The target was an anti-anti-sigma factor from Georgenia, or possibly one domain of it, with the sequence: MPPGSGSADNAAPWSGSTAVLTAGDRTRLVLAGEVDASMNEELATCTTEITRLGQPLDVDVRNVTFMDSSVLAVIARLTQRLSGPVRVIGPSESVRFLLELTHLVDVIEILDEDPDA

The starting antibody Fv, with its heavy chain (HC) and light chain (LC) each numbered sequentially, was: VH: EVQLQQSGPELVKPGASVKMSCKASGYTSPFPLDHWNKQSHGKSLEWIGYIDDDDVIKGYNHKFKGKATLTVDKSSSTAYMDVRTLTSEDSAVYYCGRQDISYSIYWGQGTTLTVSS VL: DVLMTQTPLSLPVSLGDQASISCRSSQTLLRDSGINFLEWYLQKPGQSPKLLIYKASNRASGVPDRFSGSGSGTDFTLKISRVEAEDLGVYYCFQSRSVPSTFGGGTKLEIK

Modelled complex:
């Protein structure tokens, strides 16, 4: 079952997941679960697609339970490649600490709530 | 327990460049940040910059942009700092420090750089 | 750049005394997470600095409980409840809230 083909694809157990959605004039990267280096190929594919679309980006991390430097690197790369600020939606305390530790908070926007809700 | 081994002392002529290394051994957290600091004789420390373990997330003190370049070789767990266009003002002890996500910071023993004609 | 001002520059003590070192930053070190990005280091002669306190008040592993850090925002204090000979050296505060990260000028703890 290829990733992102529907609700059956999220039957993967405790592992992380990614999805790229288009909503009007914005792109949304949705991350969930434990997102780490094991997903580097999938994240690279997402990065290429998001860069190609060229729209302003929201990264939804409301359902992320763990992430490492590979996810932060994706956010950093996308911040460099896109013209508008990347918005990060719903970081947990641990995710926010990582964003602060790496100083990414100085070049992104953090939103506590989904702006489209 | 993380141990940081820095490369040995350097005696170089003005105008040259030097590349120092900082090799980590022992347990390594999944998200280390390596910091570099300069300490001229009898003075306080100056922070040069930081780099992650994947050579993607990095930042520099503006005073050292163009002077110092940070890189990482993930496969050997070694961080590097190139200092170019050396002058006598670059003579100092240079320290690497590894910040662990569990809020520990480990320091190397320092690399003494002497720039003399 | 965030200016870190330590006082005093030199702190003579007798062994067993309490010591108190102040660090003030020109900008807040507190982030929205509630974390103060302020650390304290001790550098003994001929050695690399050693972390004592992180996040303003947390003792690093292996640091005796006679060391304590306090403060938030722009004003921070390191206290040593009973100074021992091994505590002598230069103390630095360090902020990592803003790039560039910056050190204080140091406080030398020495015997009267």
């Amino acid at each position: 079952m290829p990733p992102g083909s529907g609700s059956a694809d999220n039957a993967a157990p405790w592992s992380g997941s990614t999805a790229v959605l288009t909503a009007g004039d914005r792109t949304r990267l949705v991350l969930a679960g434990e997102v780490d280096a094991s997903m580097n190929e999938e994240l690279a594919t997402c990065t290429t697609e998001i860069t190609r679309l060229g729209q302003p980006l929201d990264v939804d991390v409301r359902n992320v339970t763990f992430m490492d430097s590979s996810v932060l690197a994706v956010i950093a790369r996308l911040t460099q490649r896109l013209s508008g600020p990347v918005r990060v939606i719903g970081p947990s305390e641990s995710v926010r600490f990582l964003l602060e530790l790496t100083h990414l908070v100085d070049v992104i926007e953090i939103l506590d709530e989904d702006p489209d809700a | 327990e993380v141990q940081l081994q820095q490369s040995g002392p350097e005696l170089v002529k003005p105008g040259a460049s030097v590349k120092m290394s900082c090799k980590a051994s022992g347990y390594t957290s999944p998200f280390p940040l390596d910091h570099w600091n300069k300490q001229s004789h009898g003075k306080s420390l100056e922070w040069i910059g930081y780099i992650d373990d994947d050579d993607v997330i990095k930042g520099y003190n503006h005073k050292f942009k163009g002077k110092a370049t940070l890189t990482v070789d993930k496969s050997s767990s070694t961080a590097y700092m190139d200092v170019r266009t050396l002058t006598s003002e670059d003579s100092a002890v240079y320290y690497c420090g590894r910040q662990d996500i569990s809020y520990s910071i480990y320091w190397g023993q320092g690399t003494t750089l002497t720039v003399s004609s | 750049d965030v200016l870190m001002t330590q006082t005093p520059l030199s702190l003579p003590v007798s062994l067993g005394d309490q010591a108190s070192i102040s660090c003030r930053s020109s900008q807040t070190l507190l982030r929205d997470s509630g974390i103060n990005f302020l650390e304290w280091y001790l550098q003994k002669p001929g050695q690399s600095p050693k972390l004592l306190i992180y996040k303003a008040s947390n003792r690093a592993s292996g640091v005796p409980d006679r060391f304590s850090g306090s403060g938030s925002g722009t004003d921070f204090t390191l206290k040593i409840s009973r100074v021992e000979a091994e505590d002598l050296g230069v103390y630095y505060c360090f902020q990592s809230r803003s790039v560039p990260s910056t050190f204080g000028g140091g406080t030398k703890l020495e015997i009267k």

All structures and effects reported here came from computational prediction, and none was measured.

With HC Y50S/V56W, predicted binding fell far below that of the starting design, which remained the running best. In CDR-H2, HC Y50 had rested against target H103 and hydrogen-bonded to the backbone of target T102, while HC V56 had lain against A73 and R77 on a target helix. Serine is probably too short to replace the tyrosine, and tryptophan may have crowded the helix. The candidate could not be placed on the target with confidence, however, and the effects of the two changes could not be separated.

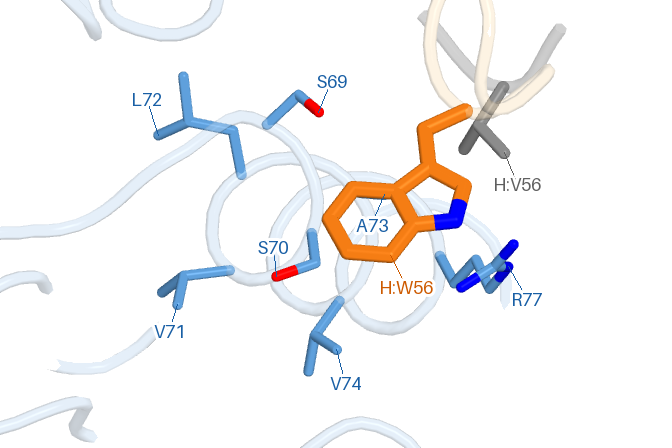
HC V56W is laid onto the earlier pose near target A73 and R77, with the old side chain in gray, the new one in orange and target residues in blue. Throughout, dashed lines are the polar contacts of just the one model drawn; the description keeps to bonds found in a majority of the models.

Compared with the running best, HC I57F/LC R31L produced roughly equivalent predicted binding and was not adopted. HC I57 had packed against target L72, A73 and T102, and LC R31, in CDR-L1, had lain along target E100 and formed a salt bridge with D106. The candidate bound in a different modelled pose, in which HC F57 met target A44, T47, A73, V74 and R77, and LC L31 only grazed T51 and R81. The similar outcome therefore did not show that either change was tolerated in the original arrangement.

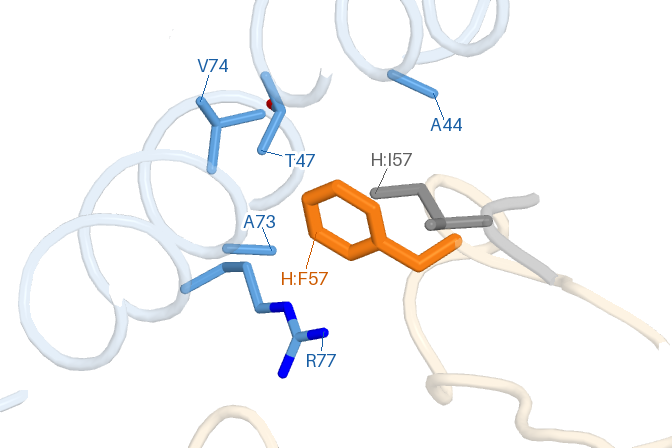
HC I57F is shown beside target A44, T47, A73, V74 and R77, with the old binder laid onto the new pose.

HC I57L/LC D32S was predicted to weaken binding greatly, and the candidate was discarded without a reliable pose. LC D32 had only brushed target R96 and E100, whereas HC I57 had been well seated against L72, A73 and T102. Leucine is the same size as isoleucine but branches farther from the backbone, which may have spoiled that fit. A contribution from the LC change could not be excluded.

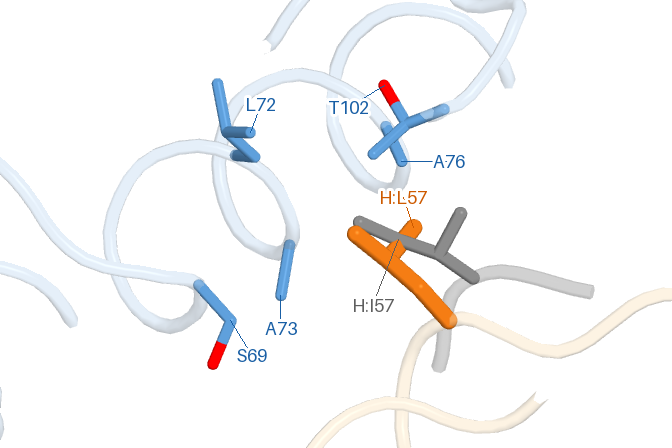
HC I57L is shown with target S69, L72, A73, A76 and T102.

The next candidate, HC F31G/L33F/Y103P, was judged destabilizing for predicted binding and was also set aside. In CDR-H1, HC F31 had covered target S69, L72, L98 and T102, but glycine, lacking a side chain, scarcely reached D68 and S69. HC L33 had touched target L101, and its replacement met S69 and T102 instead. In CDR-H3, proline kept the contact that HC Y103 had made with target F97. Reduced cover of the nonpolar target residues was a plausible cause, although no single change could be blamed.

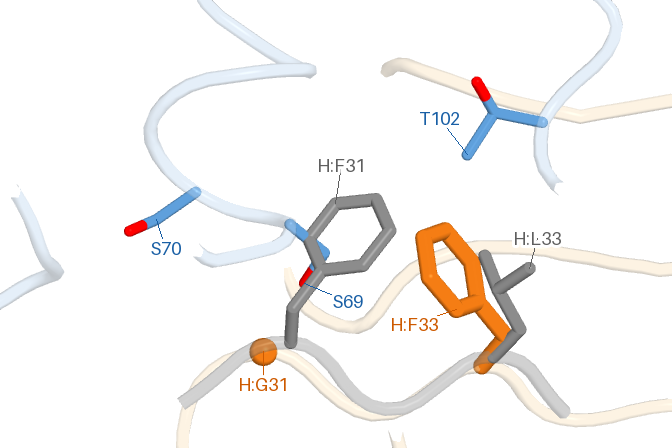
HC F31G/L33F is shown near target S69, S70 and T102, with the old binder laid onto the new pose.

With HC Q99V/LC F37W, predicted binding rose, and this candidate became the running best. The polar HC Q99 of CDR-H3 had made only glancing contact with target L101, whereas valine packed against it, a more natural pairing for a leucine. In CDR-L1, LC W37 retained the phenylalanine's contacts with target F97, E100 and L101 and added a hydrogen bond to E100. Tryptophan suits such a mixed surface because it offers both a broad nonpolar ring and an NH donor. Either change, or both, could have supplied the gain.

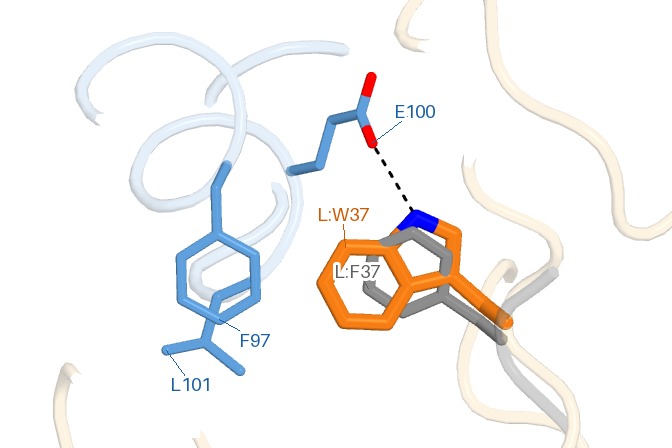
LC F37W is shown against target F97, E100 and L101.

Relative to this new running best, HC D52G produced tighter predicted binding and was carried forward. Neither the aspartate nor the glycine made a consistent contact with the target, but their CDR-H2 neighbours gained some. HC D54 now packed against target A73 and formed a salt bridge with R77, and HC V56 reached A76, while LC S33 lost its backbone hydrogen bond to target E100. The benefit thus appeared to be indirect. Glycine may have let the loop settle against the helix, or removing one charge from a run of aspartates may have eased repulsion within the loop.

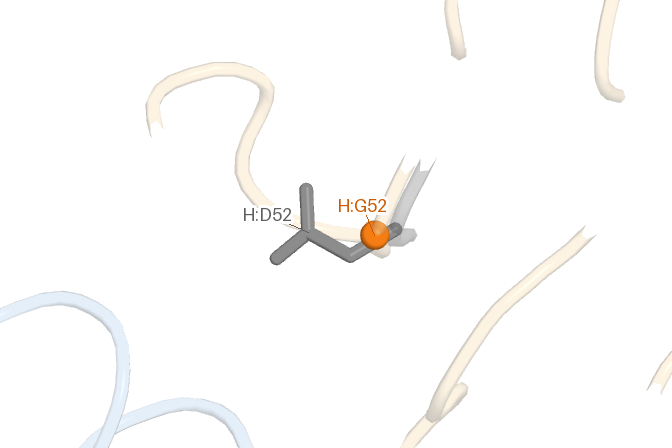
HC D52G is shown with no target residue close enough to be drawn.

LC R31F weakened predicted binding sharply and was rejected. In the running best, the arginine had lain against target E100 and V105 and paired with D106. Phenylalanine preserved the packing but could not form the salt bridge. Because this change was made alone, it suggested that the positive charge mattered beside these acidic target residues, and that nonpolar bulk was no substitute in this pose.

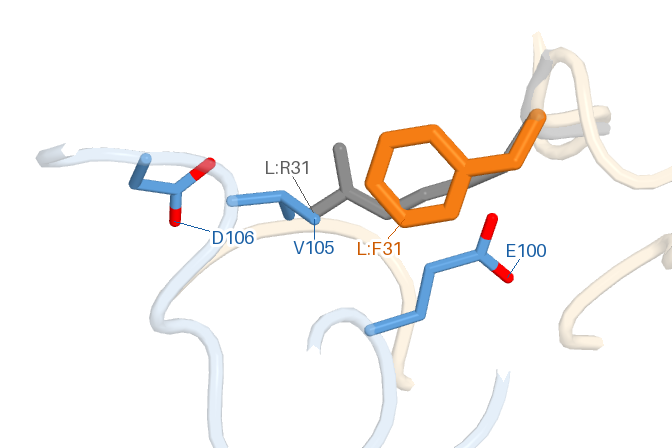
LC R31F is shown with target E100, V105 and D106.

HC I57P proved strongly destabilizing for predicted binding, so the running best stood. The isoleucine had again been packed against target L72, A73 and T102, but the proline candidate had no dependable pose from which to read new contacts. Proline has less reach, lacks a backbone NH and restricts the chain's conformation, so it may have disturbed both the packing and the shape of CDR-H2.

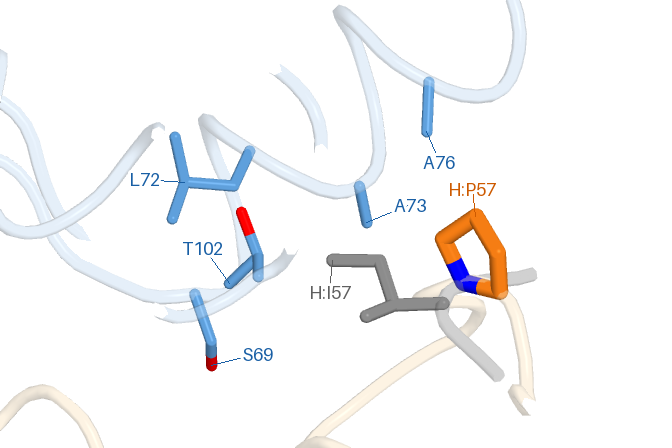
HC I57P is shown with target S69, L72, A73, A76 and T102.

With HC Y50F/LC R31L, predicted binding dropped steeply, no convincing pose emerged, and neither change was kept. Phenylalanine lacked the hydroxyl through which HC Y50 had bonded to the backbone of target T102, and leucine lacked the charge with which LC R31 had engaged target D106. Since LC R31F alone had been very costly, the lost charge might have been enough to explain the result. The value of the hydroxyl remained unresolved.

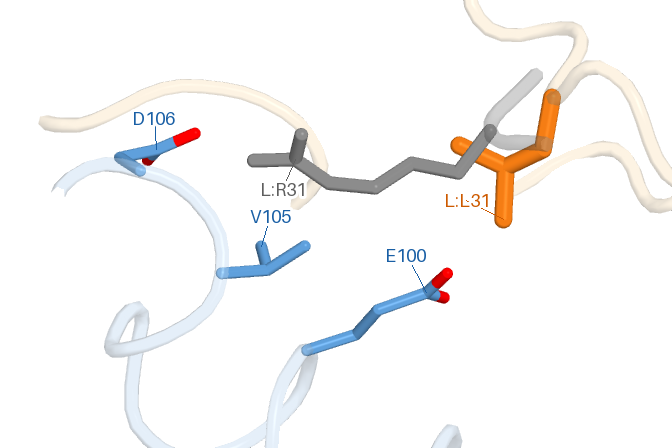
LC R31L is laid onto the earlier pose beside target E100, V105 and D106.

Compared with the running best, HC L33D produced much looser predicted binding and was dropped. The leucine had made a nonpolar contact with target L101, and the aspartate candidate could not be positioned reliably. A carboxylate pressed against a leucine would give up water without gaining a polar partner, which offered a likely explanation for the size of the loss.

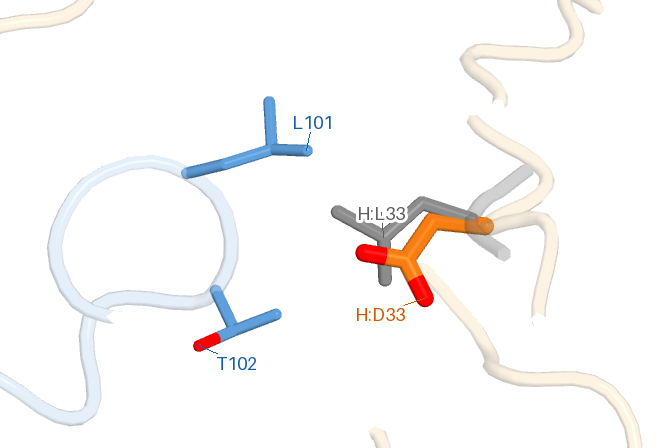
HC L33D is laid onto the earlier pose near target L101 and T102.

HC I57V weakened predicted binding, though less severely than proline at the same position, and was not retained. Valine still touched target A73 and T102 but no longer reached L72, and the neighbouring HC V56 lost its contact with A73. Valine keeps the branching of isoleucine but is one carbon shorter, so the site appeared to need the full length of the original side chain.

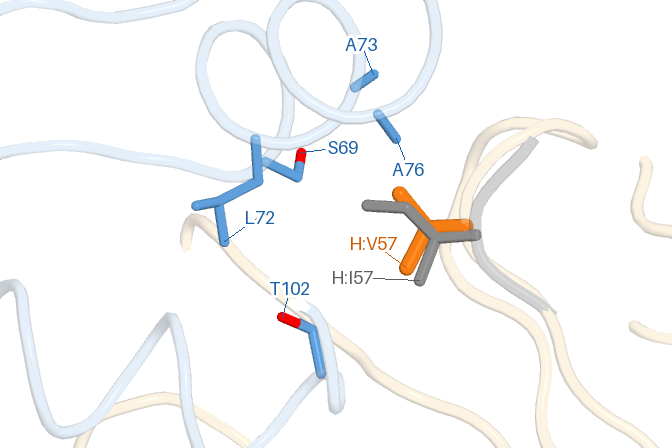
HC I57V is shown with target S69, L72, A73, A76 and T102.

HC F31V/P32Y/D54E was predicted to stabilize binding and became the running best. By this stage HC F31 only skimmed target S69, whereas the smaller valine packed against D68, L72 and L98. HC position 32 made no lasting contact as either residue, although replacing proline may have relaxed CDR-H1, since HC P30 gained a backbone-to-backbone hydrogen bond with target S69. HC E54 lay against target S69 and A73 but lacked the aspartate's salt bridge to R77.

Elsewhere, LC S33 recovered its backbone hydrogen bond to target E100, while HC Y50 lost its bond to T102, LC R31 its contact with V105, and LC K55 its contact with F97. Better seating of CDR-H1 may have outweighed these losses, but the credit could not be divided among the three changes.

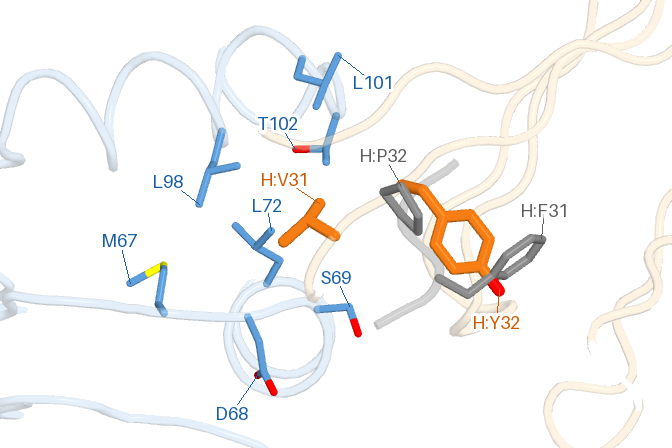
HC F31V/P32Y is shown near target D68, S69, L72 and L98, with the old binder laid onto the new pose.

With HC I101F, predicted binding was essentially flat, and the isoleucine was kept. This CDR-H3 residue had packed against target L98, whereas phenylalanine touched F97, L98 and L101 only lightly. The larger ring seemed to exchange a close contact for looser ones without net benefit.

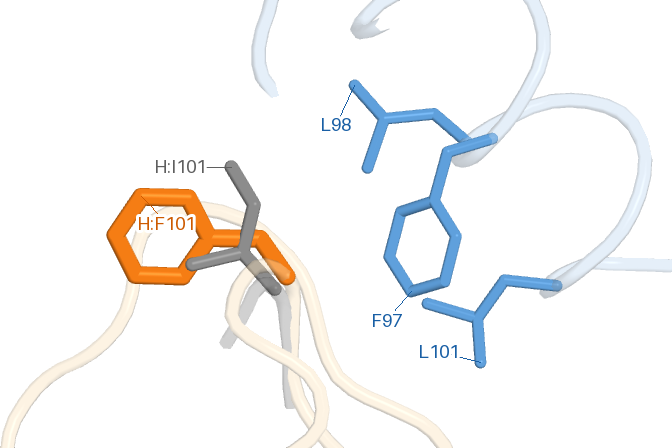
HC I101F is shown with target F97, L98 and L101.

Against the running best, LC N58D/S101F produced about the same predicted binding and was not taken forward. LC position 58, in CDR-L2, had no regular target contact before or after the change. In CDR-L3, phenylalanine reached target H103, which LC S101 had not, and LC R31 regained V105. However, LC V99 lost its own contact with H103, and LC S33 no longer packed against R96, so the gains and losses may have cancelled.

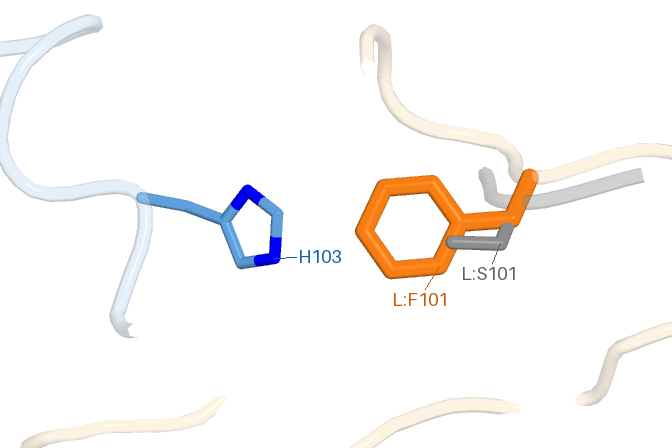
LC S101F is shown beside target H103.

HC Y50W weakened predicted binding, and the tyrosine was retained. HC Y50 had packed against target H103, and tryptophan touched both H103 and T102. The contacts alone did not explain the decline, although the larger ring may have fitted the available space less well.

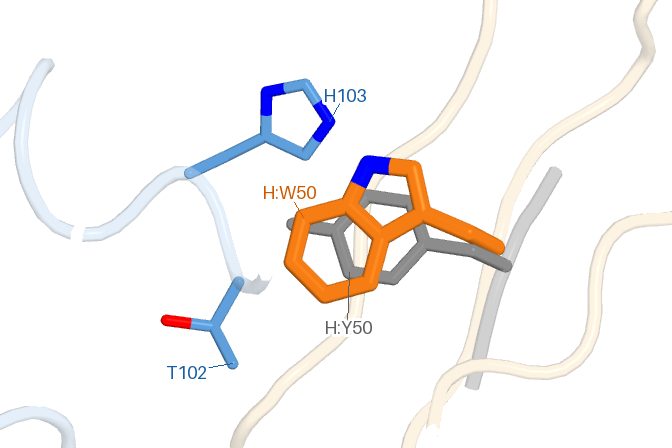
HC Y50W is shown with target T102 and H103.

The best design overall carried HC F31V/P32Y/D52G/D54E/Q99V and LC F37W. It had a confidently modelled interface and was predicted to bind far better than the starting design.

Its sequence was: VH: EVQLQQSGPELVKPGASVKMSCKASGYTSPVYLDHWNKQSHGKSLEWIGYIGDEDVIKGYNHKFKGKATLTVDKSSSTAYMDVRTLTSEDSAVYYCGRVDISYSIYWGQGTTLTVSS VL: DVLMTQTPLSLPVSLGDQASISCRSSQTLLRDSGINWLEWYLQKPGQSPKLLIYKASNRASGVPDRFSGSGSGTDFTLKISRVEAEDLGVYYCFQSRSVPSTFGGGTKLEIK

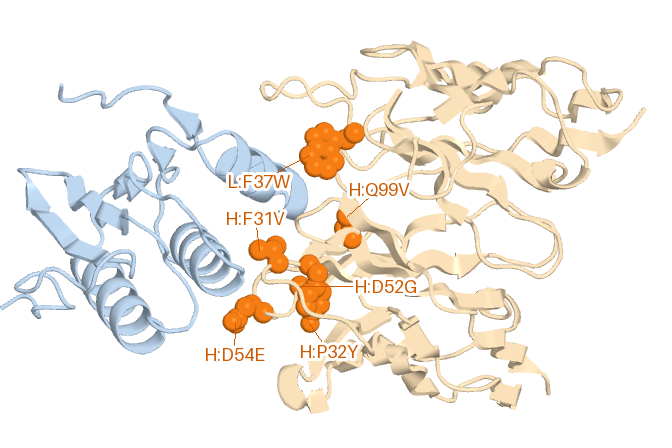
The whole final complex is shown with the target in pale blue, the binder in pale orange and the side chains that differ from the start as orange spheres.

Taken together, the predictions favored well-fitted nonpolar side chains over the target's helical surface at L72, A73, F97, L98, L101 and T102. Isoleucine at HC 57 and leucine at HC 33 had the clearest support. Valine at HC 31 and HC 99 and tryptophan at LC 37 also suited this surface, although each was introduced alongside other changes. Tyrosine remained the preferred residue at HC 50, against target H103, even without its hydrogen bond, and glycine at HC 52 appeared to help CDR-H2 approach the target.

Around this core, the predictions favored complementary polar groups: arginine at LC 31 for target D106, hydrogen bonds from LC S33 and W37 to E100, and bonds from HC D53 and the HC P30 backbone to S69. They argued against removing the charge at LC 31, placing an acid at HC 33, and shortening HC 57 or making it proline. Larger aromatic residues at HC 50 and HC 101 brought no predicted benefit, suggesting that this target rewarded close fit more than added bulk.